A tryptophan sits among the nonpolar and charged side chains of a helical site on bacterial RNA polymerase sigma-70 factor, the target of a 94-residue minibinder. All structures and binding outcomes here are computed, and none has been measured.

Target sequence, possibly a single domain: MNKQITFIDIVKRHRGILYKVITMYCTNDDDKKDLEQEILIQIWKSLSSYNDSYAITTWLYRISMNVAISHYRKTFKKKVTLYD

Starting binder: GLSMTIFVFGDNILFILVDDNGDARLVFIRKDRIFVADDNGDVVTADDFLRRLRESGNEDLVEEYERMFELVREFYRKFKDSPDSDFIIEIEID

Backbone model:
């Protein structure tokens, strides 16, 4: 299957998962835009390794959560450094 | 040929470029710079991507991607303030 068609279809069909994770970890619009971009990039990079014997929604949630948690840790680390 | 898909999603604009070898690249702009991502490597700047293509002997692809990146900048300028809906534009490049 064509990678770009698959990517666009998956992202459009499951945008709710992406937005749920993004709103969970971000409070301002600029940060949400950046996290959204990072999630989309990681989905693109991971698409060739997707095994369709797994639920697509579980796979997307895992990617989105991993990216969001990593993004949050970088932000929290910077705040801790500033106050220590 | 060459093809470009413009995918406006949320607050982001993504470009999917397909070259003459059929390889698809995700391309985006961050802080007014063009970046390229694929499933085999890290995100790199367009300049670094072109340099790597030259070093691997892919001069025909370099010319293709240079044309595509010029179009990416043109379309980004036109669509960066698009008001509302997610949409897709598909372009064949001769």
């Amino acid at each position: 299957m064509n990678k770009q068609i698959t990517f666009i279809d998956i992202v459009k069909r499951h945008r709710g998962i992406l937005y749920k994770v993004i709103t969970m970890y971000c409070t301002n619009d600029d940060d949400k835009k950046d996290l959204e971009q990072e999630i989309l990039i990681q989905i693109w990079k991971s698409l060739s390794s997707y095994n369709d014997s797994y639920a697509i929604t579980t796979w997307l949630y895992r990617i989105s959560m991993n990216v969001a948690i990593s993004h949050y840790r970088k932000t929290f680390k910077k705040k801790v450094t500033l106050y220590d | 040929g060459l093809s470009m898909t413009i995918f406006v999603f949320g607050d982001n604009i993504l470009f999917i470029l397909v070259d003459d070898n059929g390889d698809a690249r995700l391309v985006f702009i961050r802080k007014d710079r063009i970046f390229v991502a694929d499933d085999n490597g890290d995100v790199v700047t367009a300049d670094d991507f072109l340099r790597r293509l030259r070093e691997s002997g892919n001069e025909d692809l370099v010319e293709e991607y240079e044309r595509m990146f010029e179009l990416v900048r043109e379309f980004y300028r036109k669509f960066k303030d698009s008001p509302d809906s997610d949409f897709i534009i598909e372009i064949e490049i001769d």

Each variant is made from the incumbent, the best design so far, and compared with it. Mutated residues belong to the binder, and the residues they contact belong to the target.

The first variant combines Phe7Trp and Asn12Ile. Binder Phe7 rests against the target's Phe7, Ile8, Val11 and Lys12, while Asn12 hydrogen-bonds to Glu36, Gln37 and the Lys33 backbone. The pair is a predicted loss for binding. Tryptophan misses the target's Phe7, and isoleucine lies against Glu36 and Leu40 without those hydrogen bonds. Either change could be responsible.

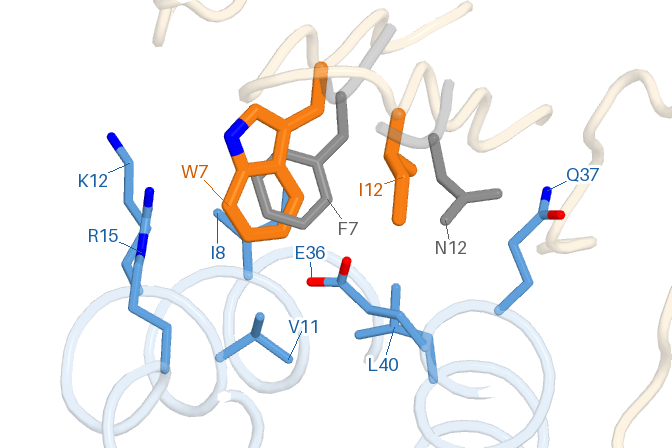
Phe7Trp and Asn12Ile near target Ile8, Val11, Glu36 and Leu40, with old side chains gray, new ones orange and target residues blue. The close-ups each come from a single predicted structure, whose polar contacts are dashed; some don't hold up in repeat predictions, and the text doesn't count them.

Gly41Asn adds a side chain where glycine only grazes Lys45. For this variant, the predicted strength of binding grows. Asparagine lies against Lys45 and makes a backbone hydrogen bond with it, probably securing this edge of the interface. The variant becomes the incumbent.

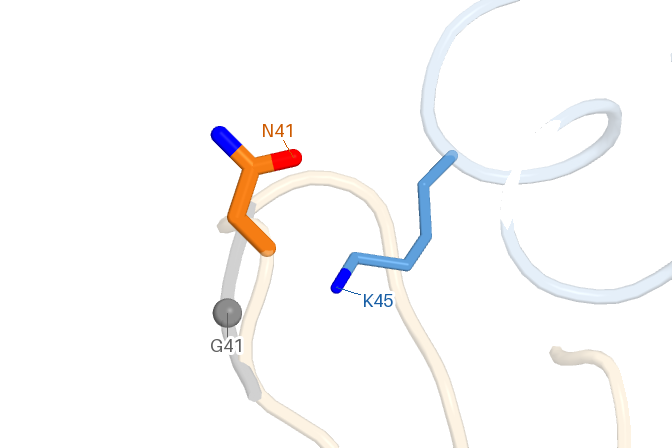
Gly41Asn beside target Lys45.

Phe9Met comes next, with Ile29Pro. Phe9 touches Val11, Arg15, Leu18, Tyr19, Glu36 and Leu40, and Ile29 makes a backbone hydrogen bond with Gln37. The mutations are predicted to weaken binding greatly. Proline keeps that bond, but methionine loses Glu36, as do the backbone hydrogen bonds from binder residues 11 and 12. Proline may also strain its strand, at a cost the contacts do not show.

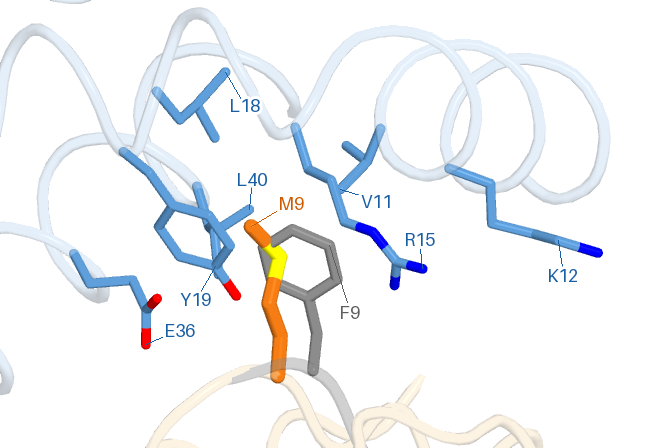
Phe9Met among target Val11, Arg15, Leu18, Tyr19, Glu36 and Leu40.

Phe9Met is then tried alone, replacing the same ring between target Val11, Tyr19 and their neighbors. The calculation marks it as a loss for binding, though a smaller one. Methionine retains only Arg15 and Leu40, and the same backbone bonds disappear. A flexible chain apparently fills this space less well than a broad ring.

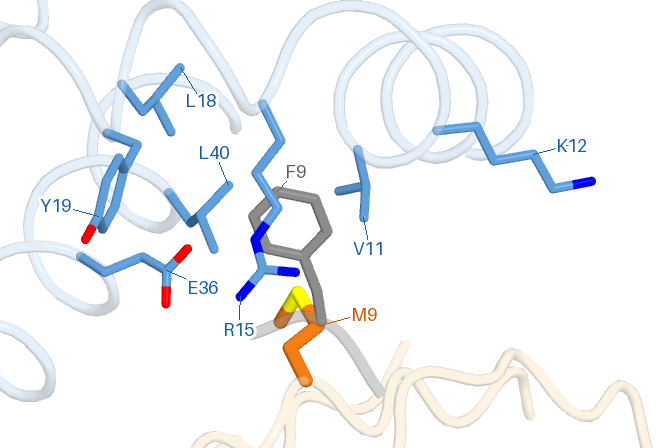
Phe9Met with target Arg15, Leu18, Tyr19 and Leu40.

Asp11Gly and Ile88Glu alter two separate regions. Asp11, in a loop, touches Lys33 and makes a backbone hydrogen bond with Glu36, while Ile88 rests on Ile8 and Lys12. Here the computed strength of binding rises. Glycine keeps the backbone bond, and glutamate forms a salt bridge with Arg15. That bridge may help, as may removing a negative charge near target Glu36, but the effects cannot be separated. Both mutations are carried forward.

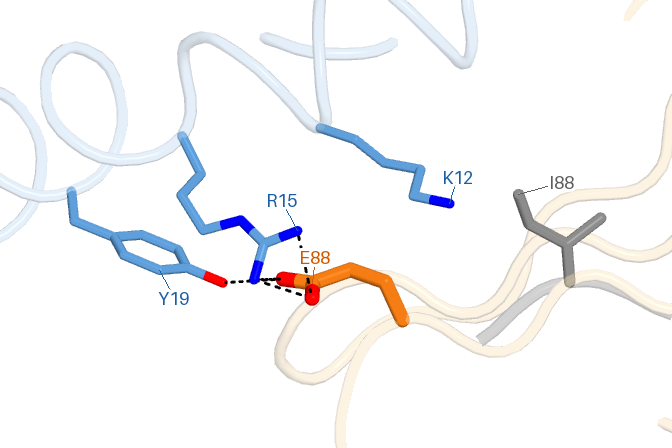
Ile88Glu near target Lys12, Arg15 and Tyr19, with the old binder laid onto the new pose.

The next variant carries Leu26Phe and Ala37Lys. Leu26 sits against Ile41 and Trp44, and Ala37 just brushes Trp44. Together the mutations sharply weaken predicted binding. No reliable bound arrangement emerges, so there are no new contacts to read. Crowding by the phenyl ring is one possibility, and repulsion between the new lysine and target Lys45 is another.

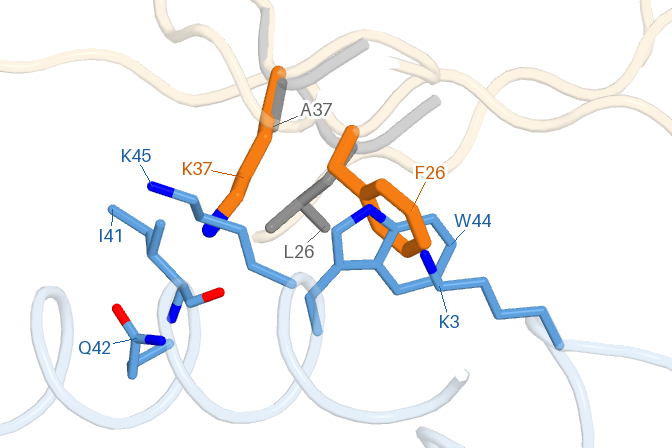
Leu26Phe and Ala37Lys near target Ile41, Trp44 and Lys45, with the variant laid onto the earlier design's pose.

Gly11Tyr is paired with Val43Lys. Gly11 offers only its backbone bond to Glu36, and Val43 has glancing contact with Ile41 and Lys45. In the model, the pair makes little difference to binding. Tyrosine keeps the bond and lies along Lys32, Lys33 and Glu36, while lysine scarcely reaches Glu38. Extra contact with such flexible, charged side chains may be worth little. The incumbent stays.

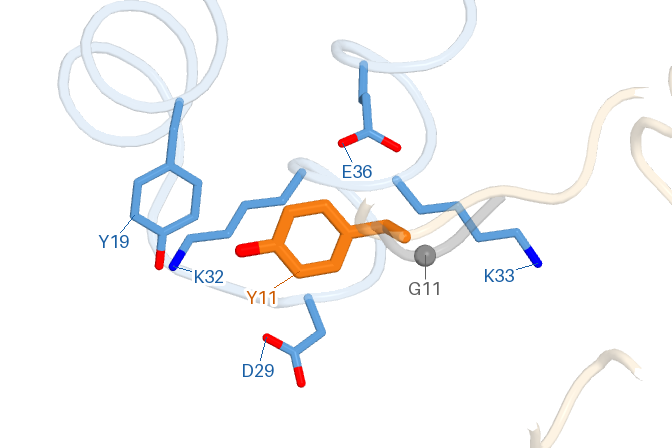
Gly11Tyr beside target Lys32, Lys33 and Glu36.

Phe7Leu and Glu90Thr both act on one target helix. Binder Phe7 covers the target's Phe7, Ile8, Val11 and Lys12, and Glu90 touches Ile8 and forms a salt bridge with Lys12. For this variant, the expected strength of binding shrinks. Leucine only skims the target's Phe7 and Val11, and threonine makes no lasting contact. Both shorter side chains seem to fall short of the helix.

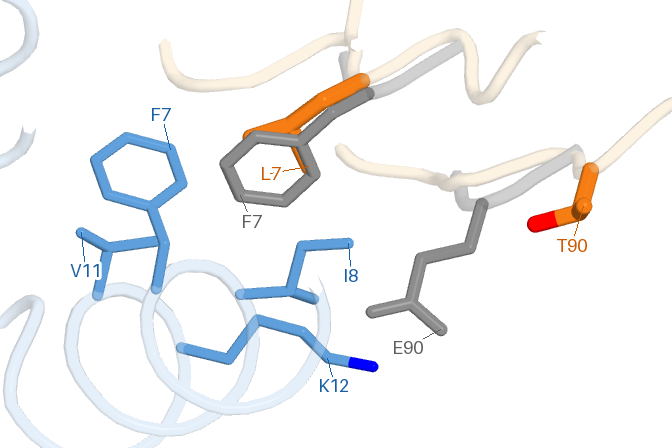
Phe7Leu and Glu90Thr facing target Phe7, Ile8, Val11 and Lys12.

Asn12His is combined with Ala37Asn. Asn12 hydrogen-bonds to Lys33 and Glu36 and rests on Gln37, whereas Ala37 hardly meets Trp44. The combination weakens modelled binding severely. Yet histidine keeps hydrogen bonds to Lys33 and Glu36, and the new asparagine forms one with Trp44. Binder Phe9 loses Leu18 and Glu36, and Gly11 loses its backbone bond, so the bulkier histidine may displace its neighbors, although Ala37Asn could share the blame.

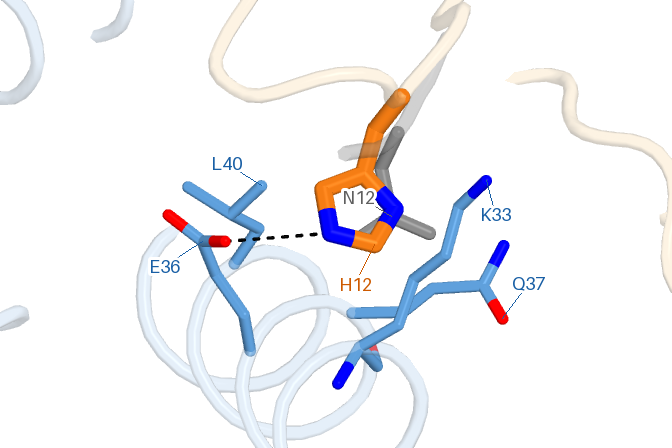
Asn12His among target Lys33, Glu36, Gln37 and Leu40.

Arg25Ala and Ala37Val replace two residues at the fringe of Trp44. The pair is a predicted gain for binding. Alanine at 25 remains marginal, but valine settles against Trp44 and Lys45, and binder Asn41 gains a hydrogen bond to the Lys45 backbone. A compact nonpolar group plausibly suits the indole ring, though removing arginine may also help. Both mutations enter the incumbent.

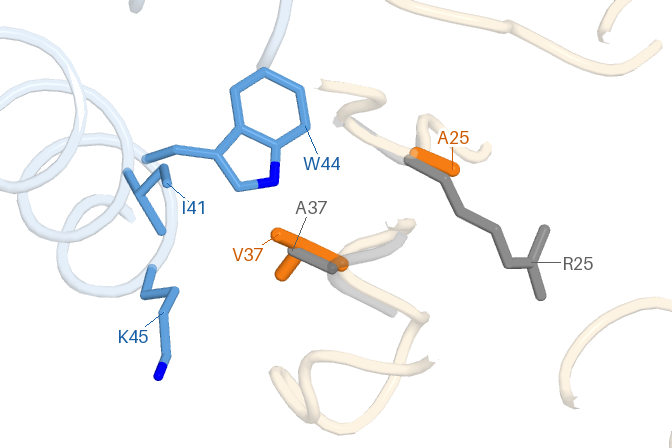
Ala37Val and Arg25Ala near target Ile41, Trp44 and Lys45.

Glu88Asp shortens a side chain that, in the current incumbent, touches Ile8 and forms its salt bridge with Lys12. The computed strength of binding persists. Aspartate gives up Ile8 but keeps the bridge, suggesting that exact length matters little here. Glutamate is retained.

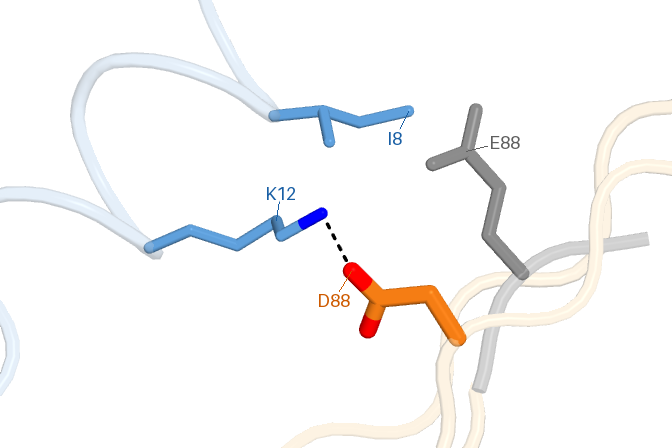
Glu88Asp beside target Ile8 and Lys12.

Ala24Gly is tried with Ile29Pro. Ala24 rests on Trp44, and Ile29 has its backbone bond with Gln37. These mutations are expected to weaken binding. Glycine nearly loses Trp44, while proline again keeps the bond. The missing methyl group may matter, and both residues tend to destabilize strands, so neither can be singled out.

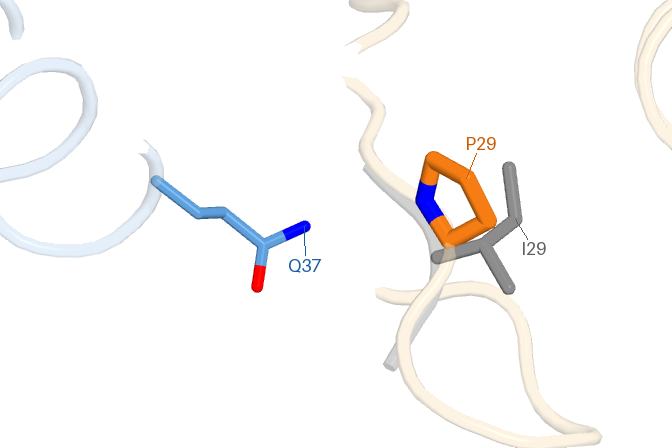
Ile29Pro beside target Gln37.

Asn12Gln and Ala25Glu follow. Asn12 holds its hydrogen bonds to Lys33 and Glu36, and Ala25 makes only slight contact with Trp44. The prediction is a loss for binding. Glutamine still bonds to the Lys33 backbone but no longer to Glu36, and binder Gly11 loses its bond too. Glutamate stays peripheral. The longer amide probably fits the polar network poorly, though it is not tested alone.

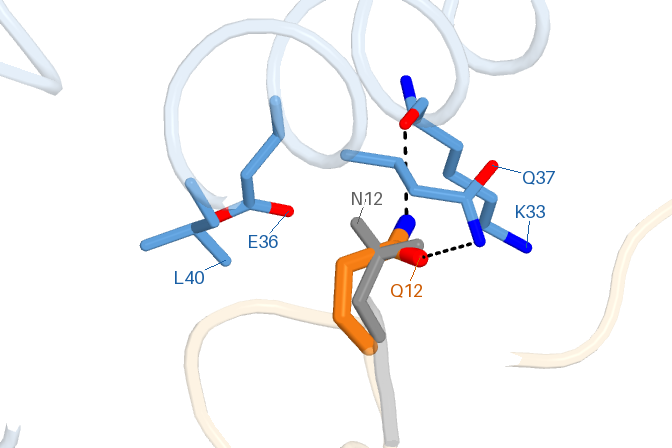
Asn12Gln among target Lys33, Glu36, Gln37 and Leu40.

Gly11Phe comes with Glu88Ile. Gly11 meets Glu36 through the backbone, and Glu88 touches Ile8 and pairs with Lys12. For this variant, the predicted strength of binding holds about level. Phenylalanine keeps the backbone bond and reaches Asp29, Lys32 and Lys33, while isoleucine rests on Ile8 and Lys12 without a salt bridge. Both positions may be tolerant, or their effects may cancel. Neither mutation is kept.

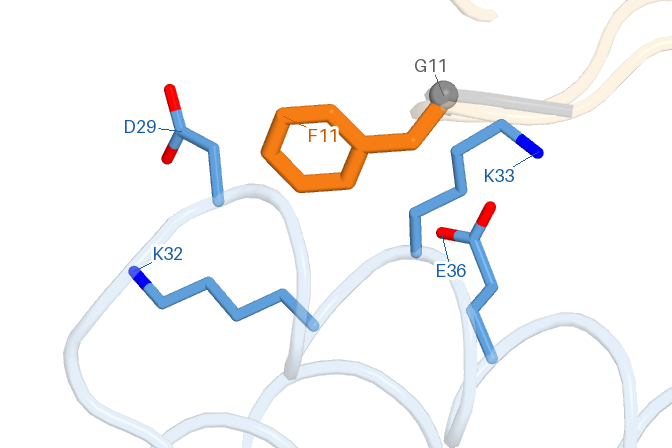
Gly11Phe near target Asp29, Lys32, Lys33 and Glu36.

Asn12Asp swaps an amide for a carboxylate in the residue that hydrogen-bonds to Lys33 and Glu36. The mutation weakens computed binding. Aspartate still lies against Gln37, but the hydrogen bonds vanish and its negative charge sits close to that of Glu36. Since the shape hardly changes, the position appears to need a hydrogen-bond donor and to dislike an acid.

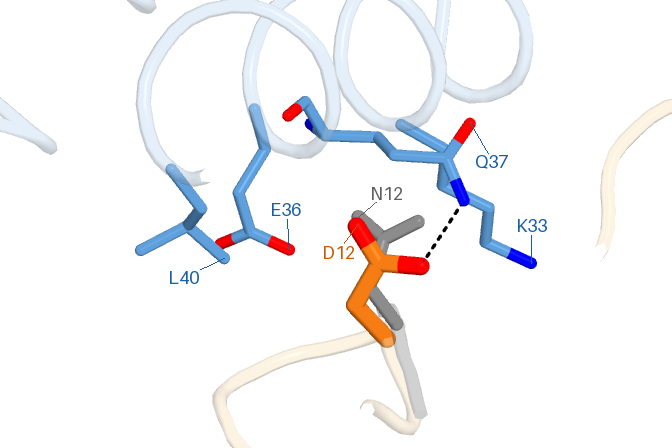
Asn12Asp among target Lys33, Glu36, Gln37 and Leu40.

Phe9Lys replaces the ring that spans Val11, Arg15, Leu18, Tyr19, Glu36 and Leu40. This is a modelled loss for binding. Lysine forms a salt bridge with Glu36 but otherwise keeps only Val11 and Leu40, and binder Gly11 and Asn12 each lose a hydrogen bond to Glu36. As with methionine, a slender chain seems unable to stand in for the ring, even with a charge partner.

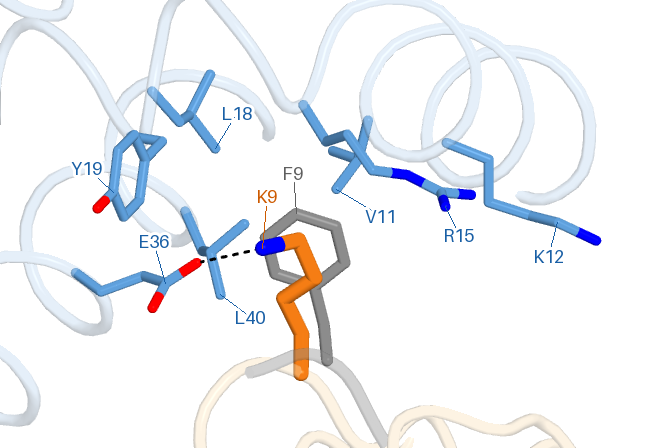
Phe9Lys among target Val11, Leu18, Tyr19, Glu36 and Leu40.

Leu26His changes the residue lying against Ile41 and Trp44. The predicted strength of binding falls steeply. Histidine touches the same two residues, and binder Arg30 trades a hydrogen bond with Gln37 for a salt bridge with Glu38, so the contacts alone hardly explain the drop. A flat, polar ring probably suits this nonpolar patch much less well than leucine.

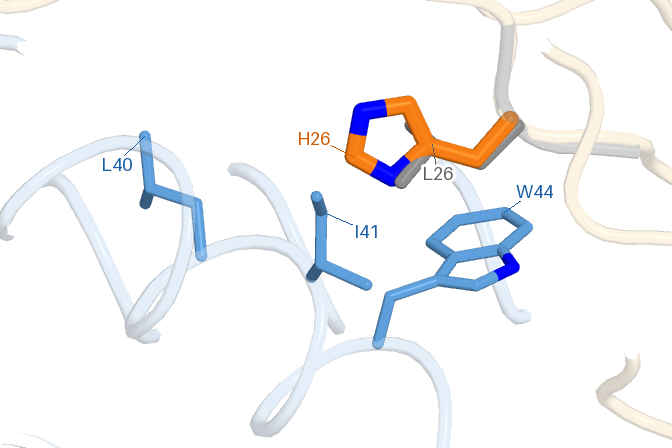
Leu26His near target Leu40, Ile41 and Trp44.

Glu88Arg reverses the charge of the residue that touches Ile8 and pairs with Lys12. The mutation has essentially no effect on predicted binding. Arginine keeps Ile8 and loses the salt bridge, which suggests that the bridge contributes little. The incumbent is unchanged.

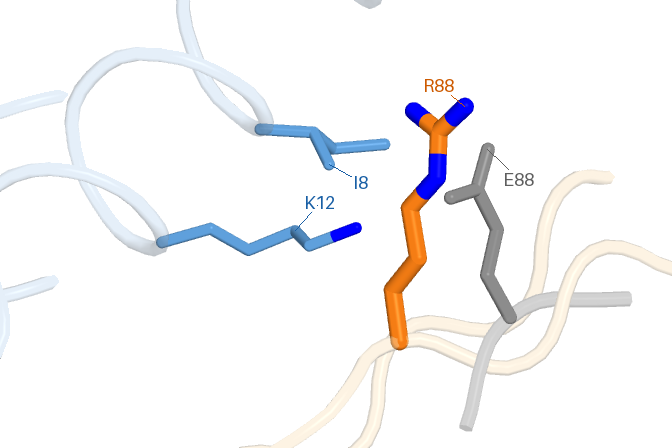
Glu88Arg beside target Ile8 and Lys12.

The best design overall carries Asp11Gly, Arg25Ala, Ala37Val, Gly41Asn and Ile88Glu. It is predicted to bind far better than the starting binder, with a confidently modelled interface.

Final binder: GLSMTIFVFGGNILFILVDDNGDAALVFIRKDRIFVVDDNNDVVTADDFLRRLRESGNEDLVEEYERMFELVREFYRKFKDSPDSDFEIEIEID

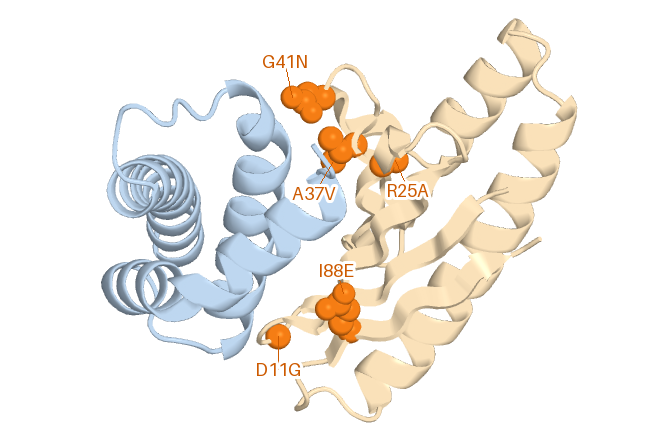
The final complex, with the target pale blue, the binder pale orange and the side chains that differ from the start as orange spheres.

Against this target, the predictions favor strands that present well-fitted nonpolar side chains to the helices. Binder position 9 wants phenylalanine's broad ring against target Val11, Leu18, Tyr19 and Leu40, and position 26 wants leucine against Ile41 and Trp44. Phenylalanine also seems preferable at binder position 7, although its replacements are tested only in pairs. Binder Leu14, Ile16 and Phe28 extend this surface but are never varied.

At binder position 12, the predictions favor asparagine, a short, neutral hydrogen-bond donor to target Lys33 and Glu36. Around target Trp44 and Lys45, they favor asparagine at binder position 41 and, less certainly, valine at 37 with alanine at 24 and 25. Binder positions 11 and 88 appear permissive. The changes to avoid are flexible chains at 9, histidine at 26 and an acid at 12, and probably also larger residues at 12, phenylalanine at 26, polar residues at 37 and proline at 29.